# Designing a minibinder for a Streblomastix U-box protein

A tyrosine sits on a strand of our target, offering a binder both an aromatic ring and a polar hydroxyl. The target is a U-box domain-containing protein from Streblomastix strix, possibly just one domain of it.

Target sequence: MNNMMSYEEECAEGFICPITKQLMTDPVLAEDGIYYERAAITEWLMLNNTSPVTRQIISSNFITDQQLKLKIEQYKKMNMDQS

Starting minibinder, 88 residues: SMEEILKEIKKILKNFSIDDLDEAEEILMEMMKKTRKAIREVAKEAEKGPSKAEEKLEEFILSFHHFLYRLLVFVMDLKAKKKKEKSQ

Structure prediction before any mutation:
Amino acid sequence: MNNMMSYEEECAEGFICPITKQLMTDPVLAEDGIYYERAAITEWLMLNNTSPVTRQIISSNFITDQQLKLKIEQYKKMNMDQS
Amino acid sequence: SMEEILKEIKKILKNFSIDDLDEAEEILMEMMKKTRKAIREVAKEAEKGPSKAEEKLEEFILSFHHFLYRLLVFVMDLKAKKKKEKSQ
């Protein structure tokens, strides 16, 4: 209830994938230092060899951010009870 | 706290020119490349026999990286808004 954020606030918290424009389920840190939904950045790099944001060449070397994943899951859990 | 620090930095950034925001964006991206490299280095050391200290360090660097990322998102959004107002 009182911790619901607007879309703009969700973006500011770093919870939104730049590709899908949705809350991430499996946030990964790509070589450009930017967080993406794993499935989305994986698919992007199969078709393009550059960062969706910086346009520099990057590869599929991802780091899972488990802390951020849990943070987003907790946020989603609070919001799911509202409906 | 990091949230208070973030709020104060955002206040300062709001007064930056587009040129200064360009520089801030470049600095943030460079810092994030370095923190990402540090995360990988700590993770590689943990594979050899993880300790409590190395796990705490990795968690801290990830948190710091995310803090920098939140600033980058703010700078990019602010820069886009200022460019739209000026270029139009």
């Amino acid at each position: 209830m009182n911790n619901m954020m607007s879309y703009e606030e969700e973006c500011a918290e770093g919870f939104i994938c730049p590709i899908t424009k949705q809350l991430m389920t499996d946030p990964v840190l790509a070589e450009d230092g930017i967080y993406y939904e794993r499935a989305a950045i994986t698919e992007w790099l199969m078709l393009n060899n550059t960062s969706p944001v910086t346009r520099q060449i990057i590869s599929s070397n991802f780091i899972t951010d488990q802390q951020l994943k849990l943070k987003i899951e907790q946020y989603k859990k609070m919001n799911m009870d509202q409906s | 706290s990091m949230e208070e620090i973030l709020k104060e930095i955002k206040k300062i950034l709001k007064n930056f020119s587009i040129d200064d925001l360009d520089e801030a964006e470049e600095i943030l991206m460079e810092m994030m490349k370095k923190t990402r490299k540090a995360i990988r280095e700590v993770a590689k050391e943990a594979e050899k026999g993880p300790s409590k200290a190395e796990e705490k360090l990795e968690e801290f660097i990830l948190s710091f990286h995310h803090f920098l990322y939140r600033l980058l998102v703010f700078v990019m959004d602010l820069k886009a808004k200022k460019k739209k107002e000026k270029s139009q």

All structures and binding effects here are inferred by computation, not observed. The binder meets the target with its second and third helices. Each candidate mutates the current lead, initially the starting design, and is compared with it.

## The target's Leu29 and Ile63 patch

Problem: What happens when binder Arg36 goes to Tyr and Leu62 to Phe? Arg36 lies against target Leu29, Ala30, Glu31 and Ile63, hydrogen bonding to the Ala30 and Asn61 backbones. Leu62 touches target Asp65.

Solution: Predicted affinity increases, and this candidate becomes the current lead. Tyr36 keeps the packing and the Asn61 bond, while Phe62 additionally reaches target Leu29 and Ile63. Aromatic rings plausibly suit this hydrophobic patch, though either mutation could be responsible.

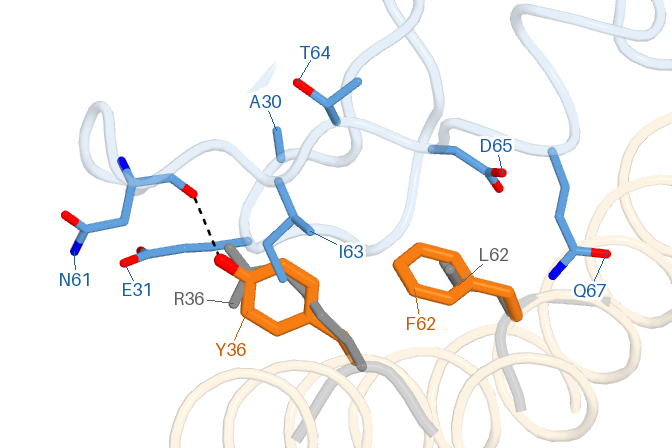
Arg36 to Tyr and Leu62 to Phe near target Ala30, Asn61, Ile63 and Asp65, with old side chains gray, new ones orange and target residues blue. Dashes in these pictures mark polar contacts in a single prediction; the text counts only contacts that most of the models share.

Problem: How does the binder respond to Phe62 to Gly with Val73 to Asn? Phe62 covers target Leu29, Ile63 and Asp65, while Val73 grazes Cys11 and Ala12.

Solution: The pair is predicted to be damaging. Asn73 bonds to the target's Cys11 backbone, but Gly62 makes almost no contact. Lost packing may outweigh the new bond.

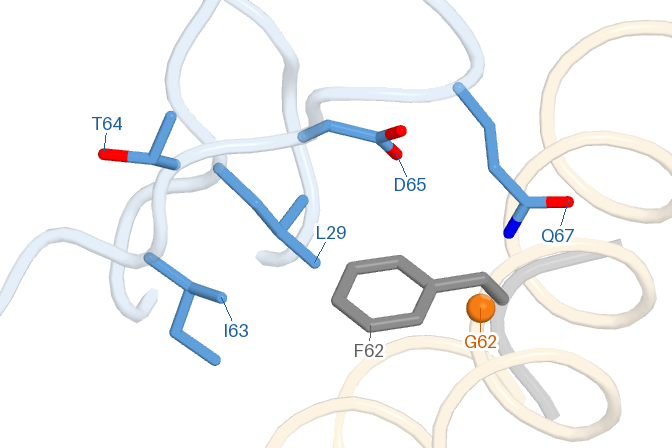
Phe62 to Gly beside target Leu29, Ile63 and Asp65.

## Across the target, from Glu8 to Gly33

Problem: What about Asp77 to Ile? This binder aspartate has no consistent target contact in the current lead.

Solution: The mutation is predicted to be neutral and is not kept. Ile77 rests on target Glu8, but a charged partner probably offers a hydrophobic side chain little.

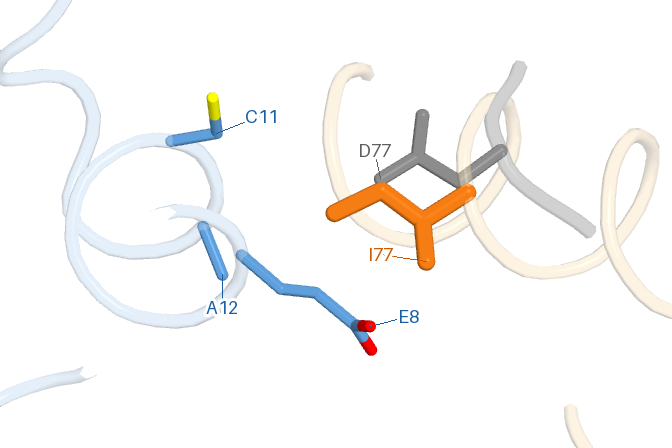
Asp77 to Ile near target Glu8, Cys11 and Ala12.

Problem: Does Met29 to Tyr matter, where the binder leans on target Thr54?

Solution: It is predicted to be tolerated, and the current lead stands. The larger ring still meets only Thr54.

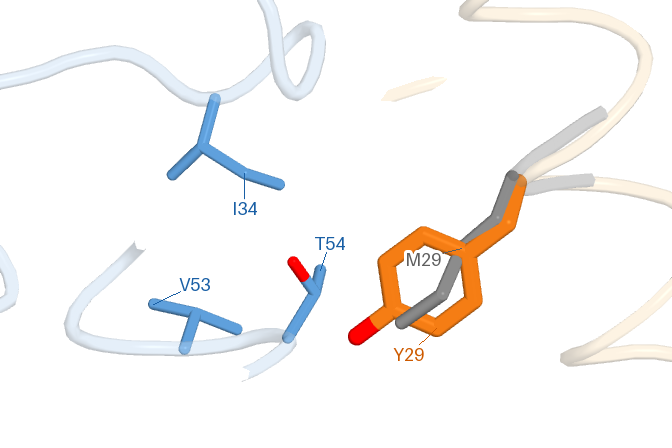
Met29 to Tyr near target Val53 and Thr54.

Problem: What follows from Met32 to His with Glu58 to Tyr? Binder Met32 sits against target Gly33, and Glu58 skims Gln67.

Solution: Predicted affinity decreases sharply. Both new residues keep the old partners, but binder Tyr36 shifts, losing target Leu29, Ile63 and the Asn61 bond while gaining Gly33 and a bond to Ala30. A rigid ring at position 32 may crowd its neighbor, though Tyr58 could contribute.

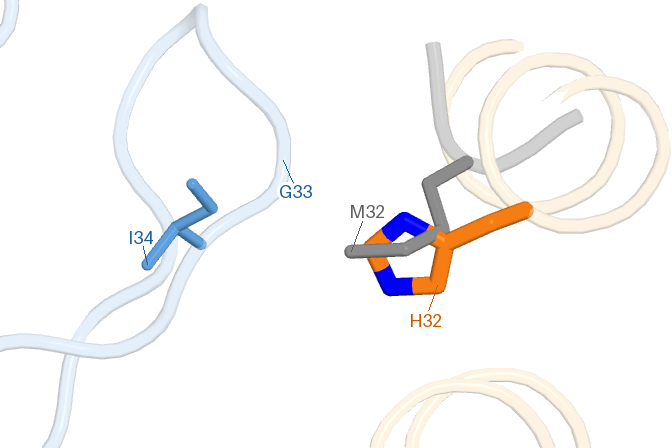
Met32 to His beside target Gly33 and Ile34.

## The target's Tyr35 and Ile63

Problem: What do Arg40 to Pro and Tyr69 to Asn do together? Binder Arg40 touches target Ile63, and Tyr69 spans Gly14, Ile34 and Tyr35.

Solution: They are expected to hurt. Pro40 still meets Ile63, but Asn69 holds only Tyr35. The smaller footprint is a likely cause, and proline may also strain helix 2.

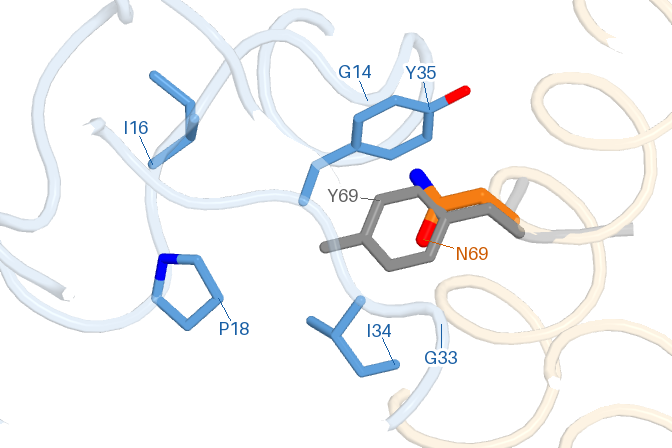
Tyr69 to Asn near target Gly14, Ile34 and Tyr35.

Problem: And if Tyr69 to Asn comes with Tyr36 to Phe? Binder Tyr69 covers the same site, while Tyr36 lies on the target's Leu29 and Ile63 patch and bonds to the Asn61 backbone.

Solution: This combination is predicted to be highly deleterious. Asn69 again touches only Tyr35, and Phe36 keeps its packing but has no hydroxyl for Asn61. Binder Ser63 also loses a bond to target Gln67. The steeper drop suggests the hydroxyl matters, although no candidate removes it alone.

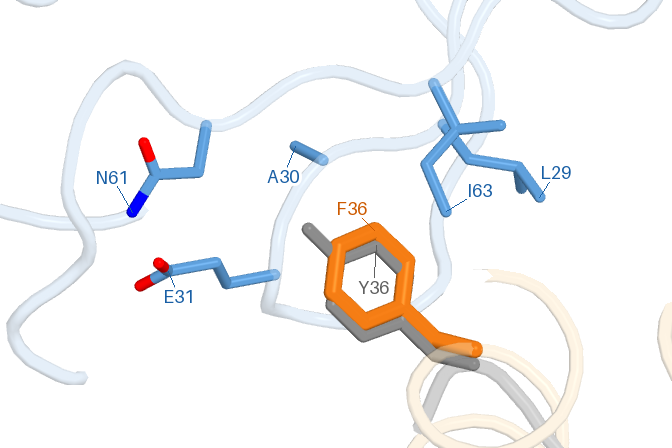
Tyr36 to Phe near target Leu29, Asn61 and Ile63.

Problem: Where do Lys33 to His and Arg40 to Ser leave the binder? Lys33 hydrogen bonds to target Gln56, and Arg40 rests on Ile63.

Solution: The pair is predicted to be harmless but no gain, so it is set aside. His33 has no lasting contact and Ser40 only brushes Ile63, suggesting that both old contacts are dispensable.

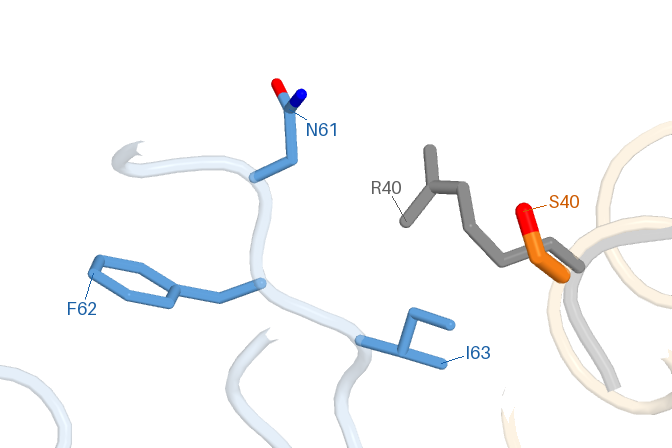
Arg40 to Ser near target Asn61, Phe62 and Ile63.

Problem: How does Arg40 to Thr fare with Phe62 to Gly? Both binder residues touch target Ile63, and Phe62 also meets Leu29 and Asp65.

Solution: Predicted affinity decreases. Thr40 retains Ile63, whereas Gly62 merely grazes target Tyr35. Both Gly62 candidates fall back, which points to missing bulk or a loosened helix there.

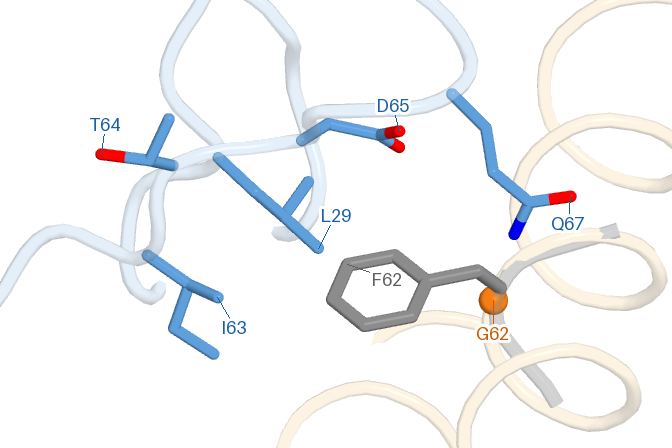
Phe62 to Gly near target Leu29, Ile63 and Asp65.

## The binder's third helix

Problem: What is the effect of His66 to Arg? Binder His66 bonds to the target's Glu13 backbone and lies against Tyr35 and Leu68.

Solution: It is predicted to be beneficial and joins the current lead. Arg66 keeps Tyr35 and Leu68 and forms a salt bridge with target Asp65. That pairing apparently outweighs the nearby positive charge of target Lys71 and the lost bonds to Glu13 and, from binder Glu59 and Ser63, to Gln67.

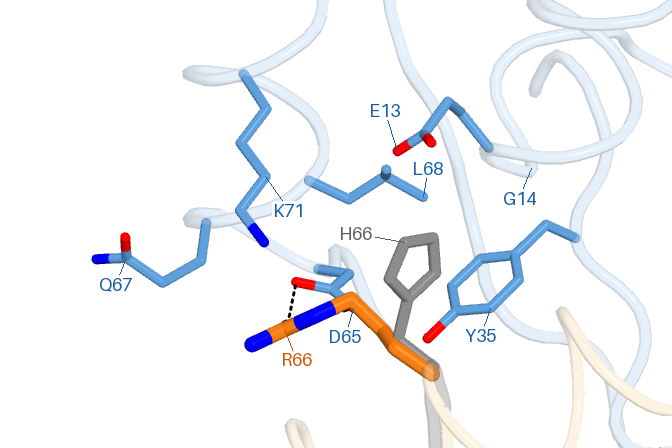
His66 to Arg among target Tyr35, Asp65, Leu68 and Lys71.

Problem: Does anything change with Phe67 to Met, at a binder position without stable target contact?

Solution: Predicted affinity holds level, and Phe67 stays. Methionine does not engage the target either.

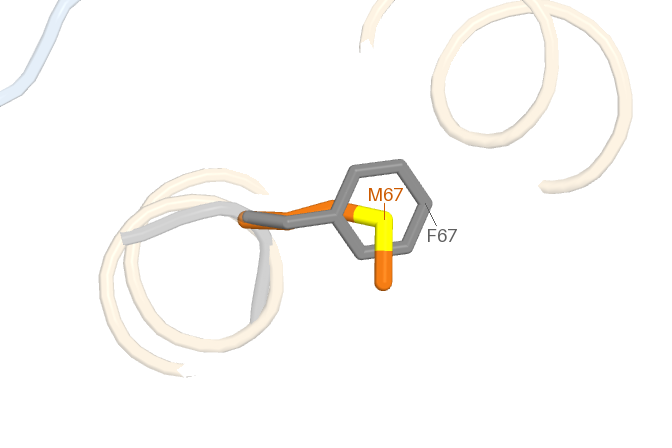
Phe67 to Met, with no target residue close enough to draw.

Problem: What comes of Ile39 to Val with Tyr69 to Gly? Binder Ile39 touches target Ile63, and Tyr69 covers Gly14, Ile34 and Tyr35.

Solution: The pair is predicted to be very harmful. Val39 switches to target Leu29, and Gly69 loses contact altogether. Binder His65 also leaves Tyr35, and Lys33 loses its Gln56 bond. Removing the ring probably unsettles the surrounding interface.

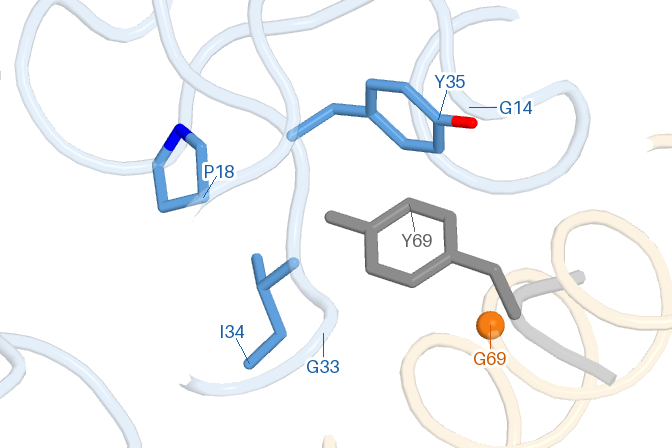
Tyr69 to Gly near target Gly14, Ile34 and Tyr35.

## Along the target's strands and loops

Problem: What happens with Met29 to Leu and Met32 to Gly? These binder methionines meet target Thr54 and Gly33, respectively.

Solution: Together they are predicted to be advantageous, and both enter the current lead. Leu29 keeps Thr54, while Gly32 hardly reaches Gly33. The contacts do not explain the gain. Less crowding at position 32 is conceivable, but neither mutation is tested alone.

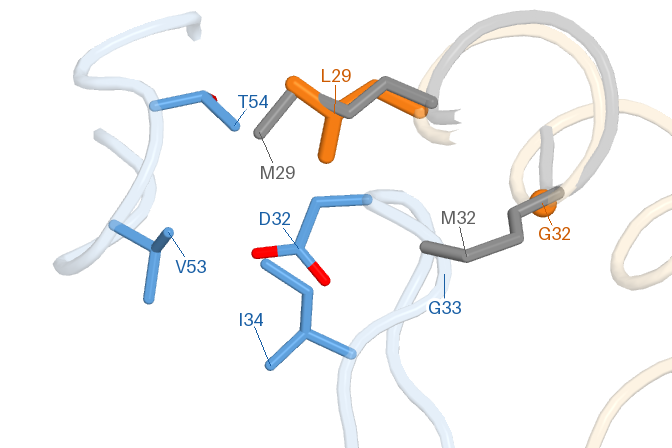
Met29 to Leu and Met32 to Gly near target Gly33, Ile34 and Thr54.

Problem: How about Tyr36 to His with Arg40 to Val? Both binder residues contact target Ile63, and Tyr36 also meets Leu29, Ala30 and Glu31 and bonds to Asn61.

Solution: The pair is predicted to be neutral and is not adopted. His36 preserves the packing and the Asn61 backbone bond, and Val40 keeps Ile63. Another ring that donates a hydrogen bond seems able to do tyrosine's job.

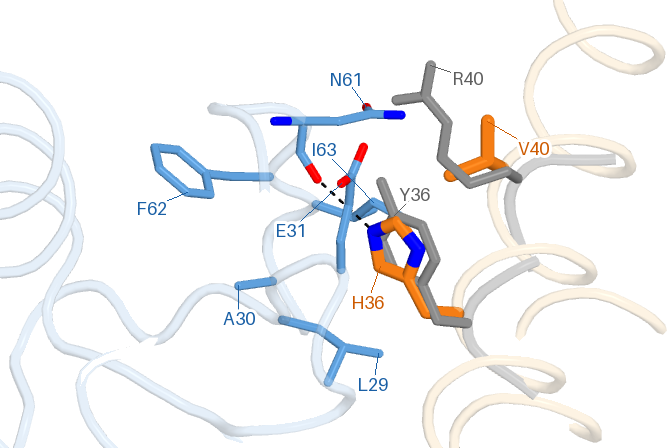
Tyr36 to His and Arg40 to Val near target Leu29, Asn61 and Ile63.

Problem: What do Tyr69 to Glu and Met76 to Gln bring? Binder Tyr69 spans target Gly14, Ile34 and Tyr35, while Met76 brushes Val53.

Solution: They are expected to hurt badly. Glu69 bonds to the Tyr35 backbone but abandons Gly14 and Ile34, and Gln76 stays marginal. Binder Lys81 also loses its salt bridge to target Glu8. A charged group is probably a poor substitute for the ring on this largely nonpolar surface.

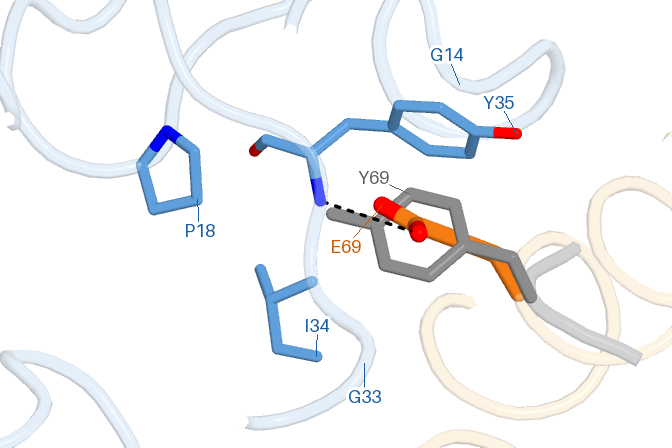
Tyr69 to Glu near target Gly14, Ile34 and Tyr35.

Problem: What if binder Phe62 goes back to Leu? It now touches target Ile63 and Asp65.

Solution: The reversal is predicted to be tolerated, and Phe62 remains. Leu62 contacts only Asp65, so a ring seems optional here. This hints that Tyr36 drove the first candidate's gain, though the background has since changed.

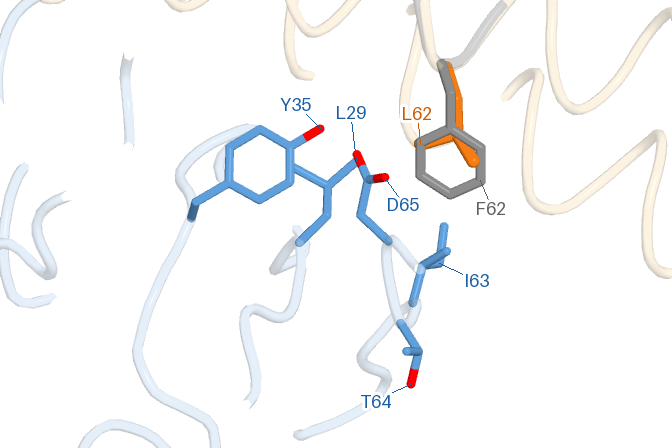
Phe62 to Leu near target Ile63 and Asp65.

## What this target wants

The best design carries Met29 to Leu, Met32 to Gly, Arg36 to Tyr, Leu62 to Phe and His66 to Arg. It is predicted to bind far better than the start, with a confidently modelled interface.

Final sequence: SMEEILKEIKKILKNFSIDDLDEAEEILLEMGKKTYKAIREVAKEAEKGPSKAEEKLEEFIFSFHRFLYRLLVFVMDLKAKKKKEKSQ

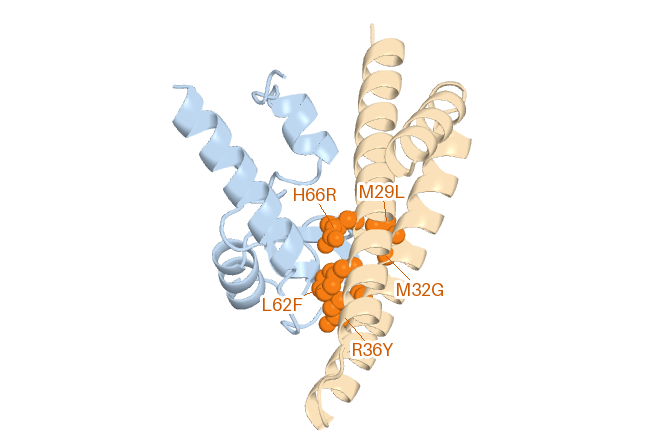
The final complex, with the target pale blue, the binder pale orange and side chains that differ from the start as orange spheres.

The predictions favor tyrosine at binder position 69, covering target Gly14, Ile34 and Tyr35. Every candidate replacing it falls back, though each carries a second mutation. Position 36 suits Tyr or His, packing on target Leu29 and Ile63 while bonding to the Asn61 backbone. Position 62 suits Phe or Leu, and position 66 an arginine paired with target Asp65. Binder His65 against target Gly33 and Tyr35, and the salt bridges from Arg70 to target Glu13 and Lys81 to target Glu8, are present but never mutated.

Binder positions 29, 33, 40, 67 and 77 appear permissive. The predictions lean toward a small residue at 32, and away from histidine there, glycine at 62, phenylalanine at 36, and small or charged replacements for Tyr69.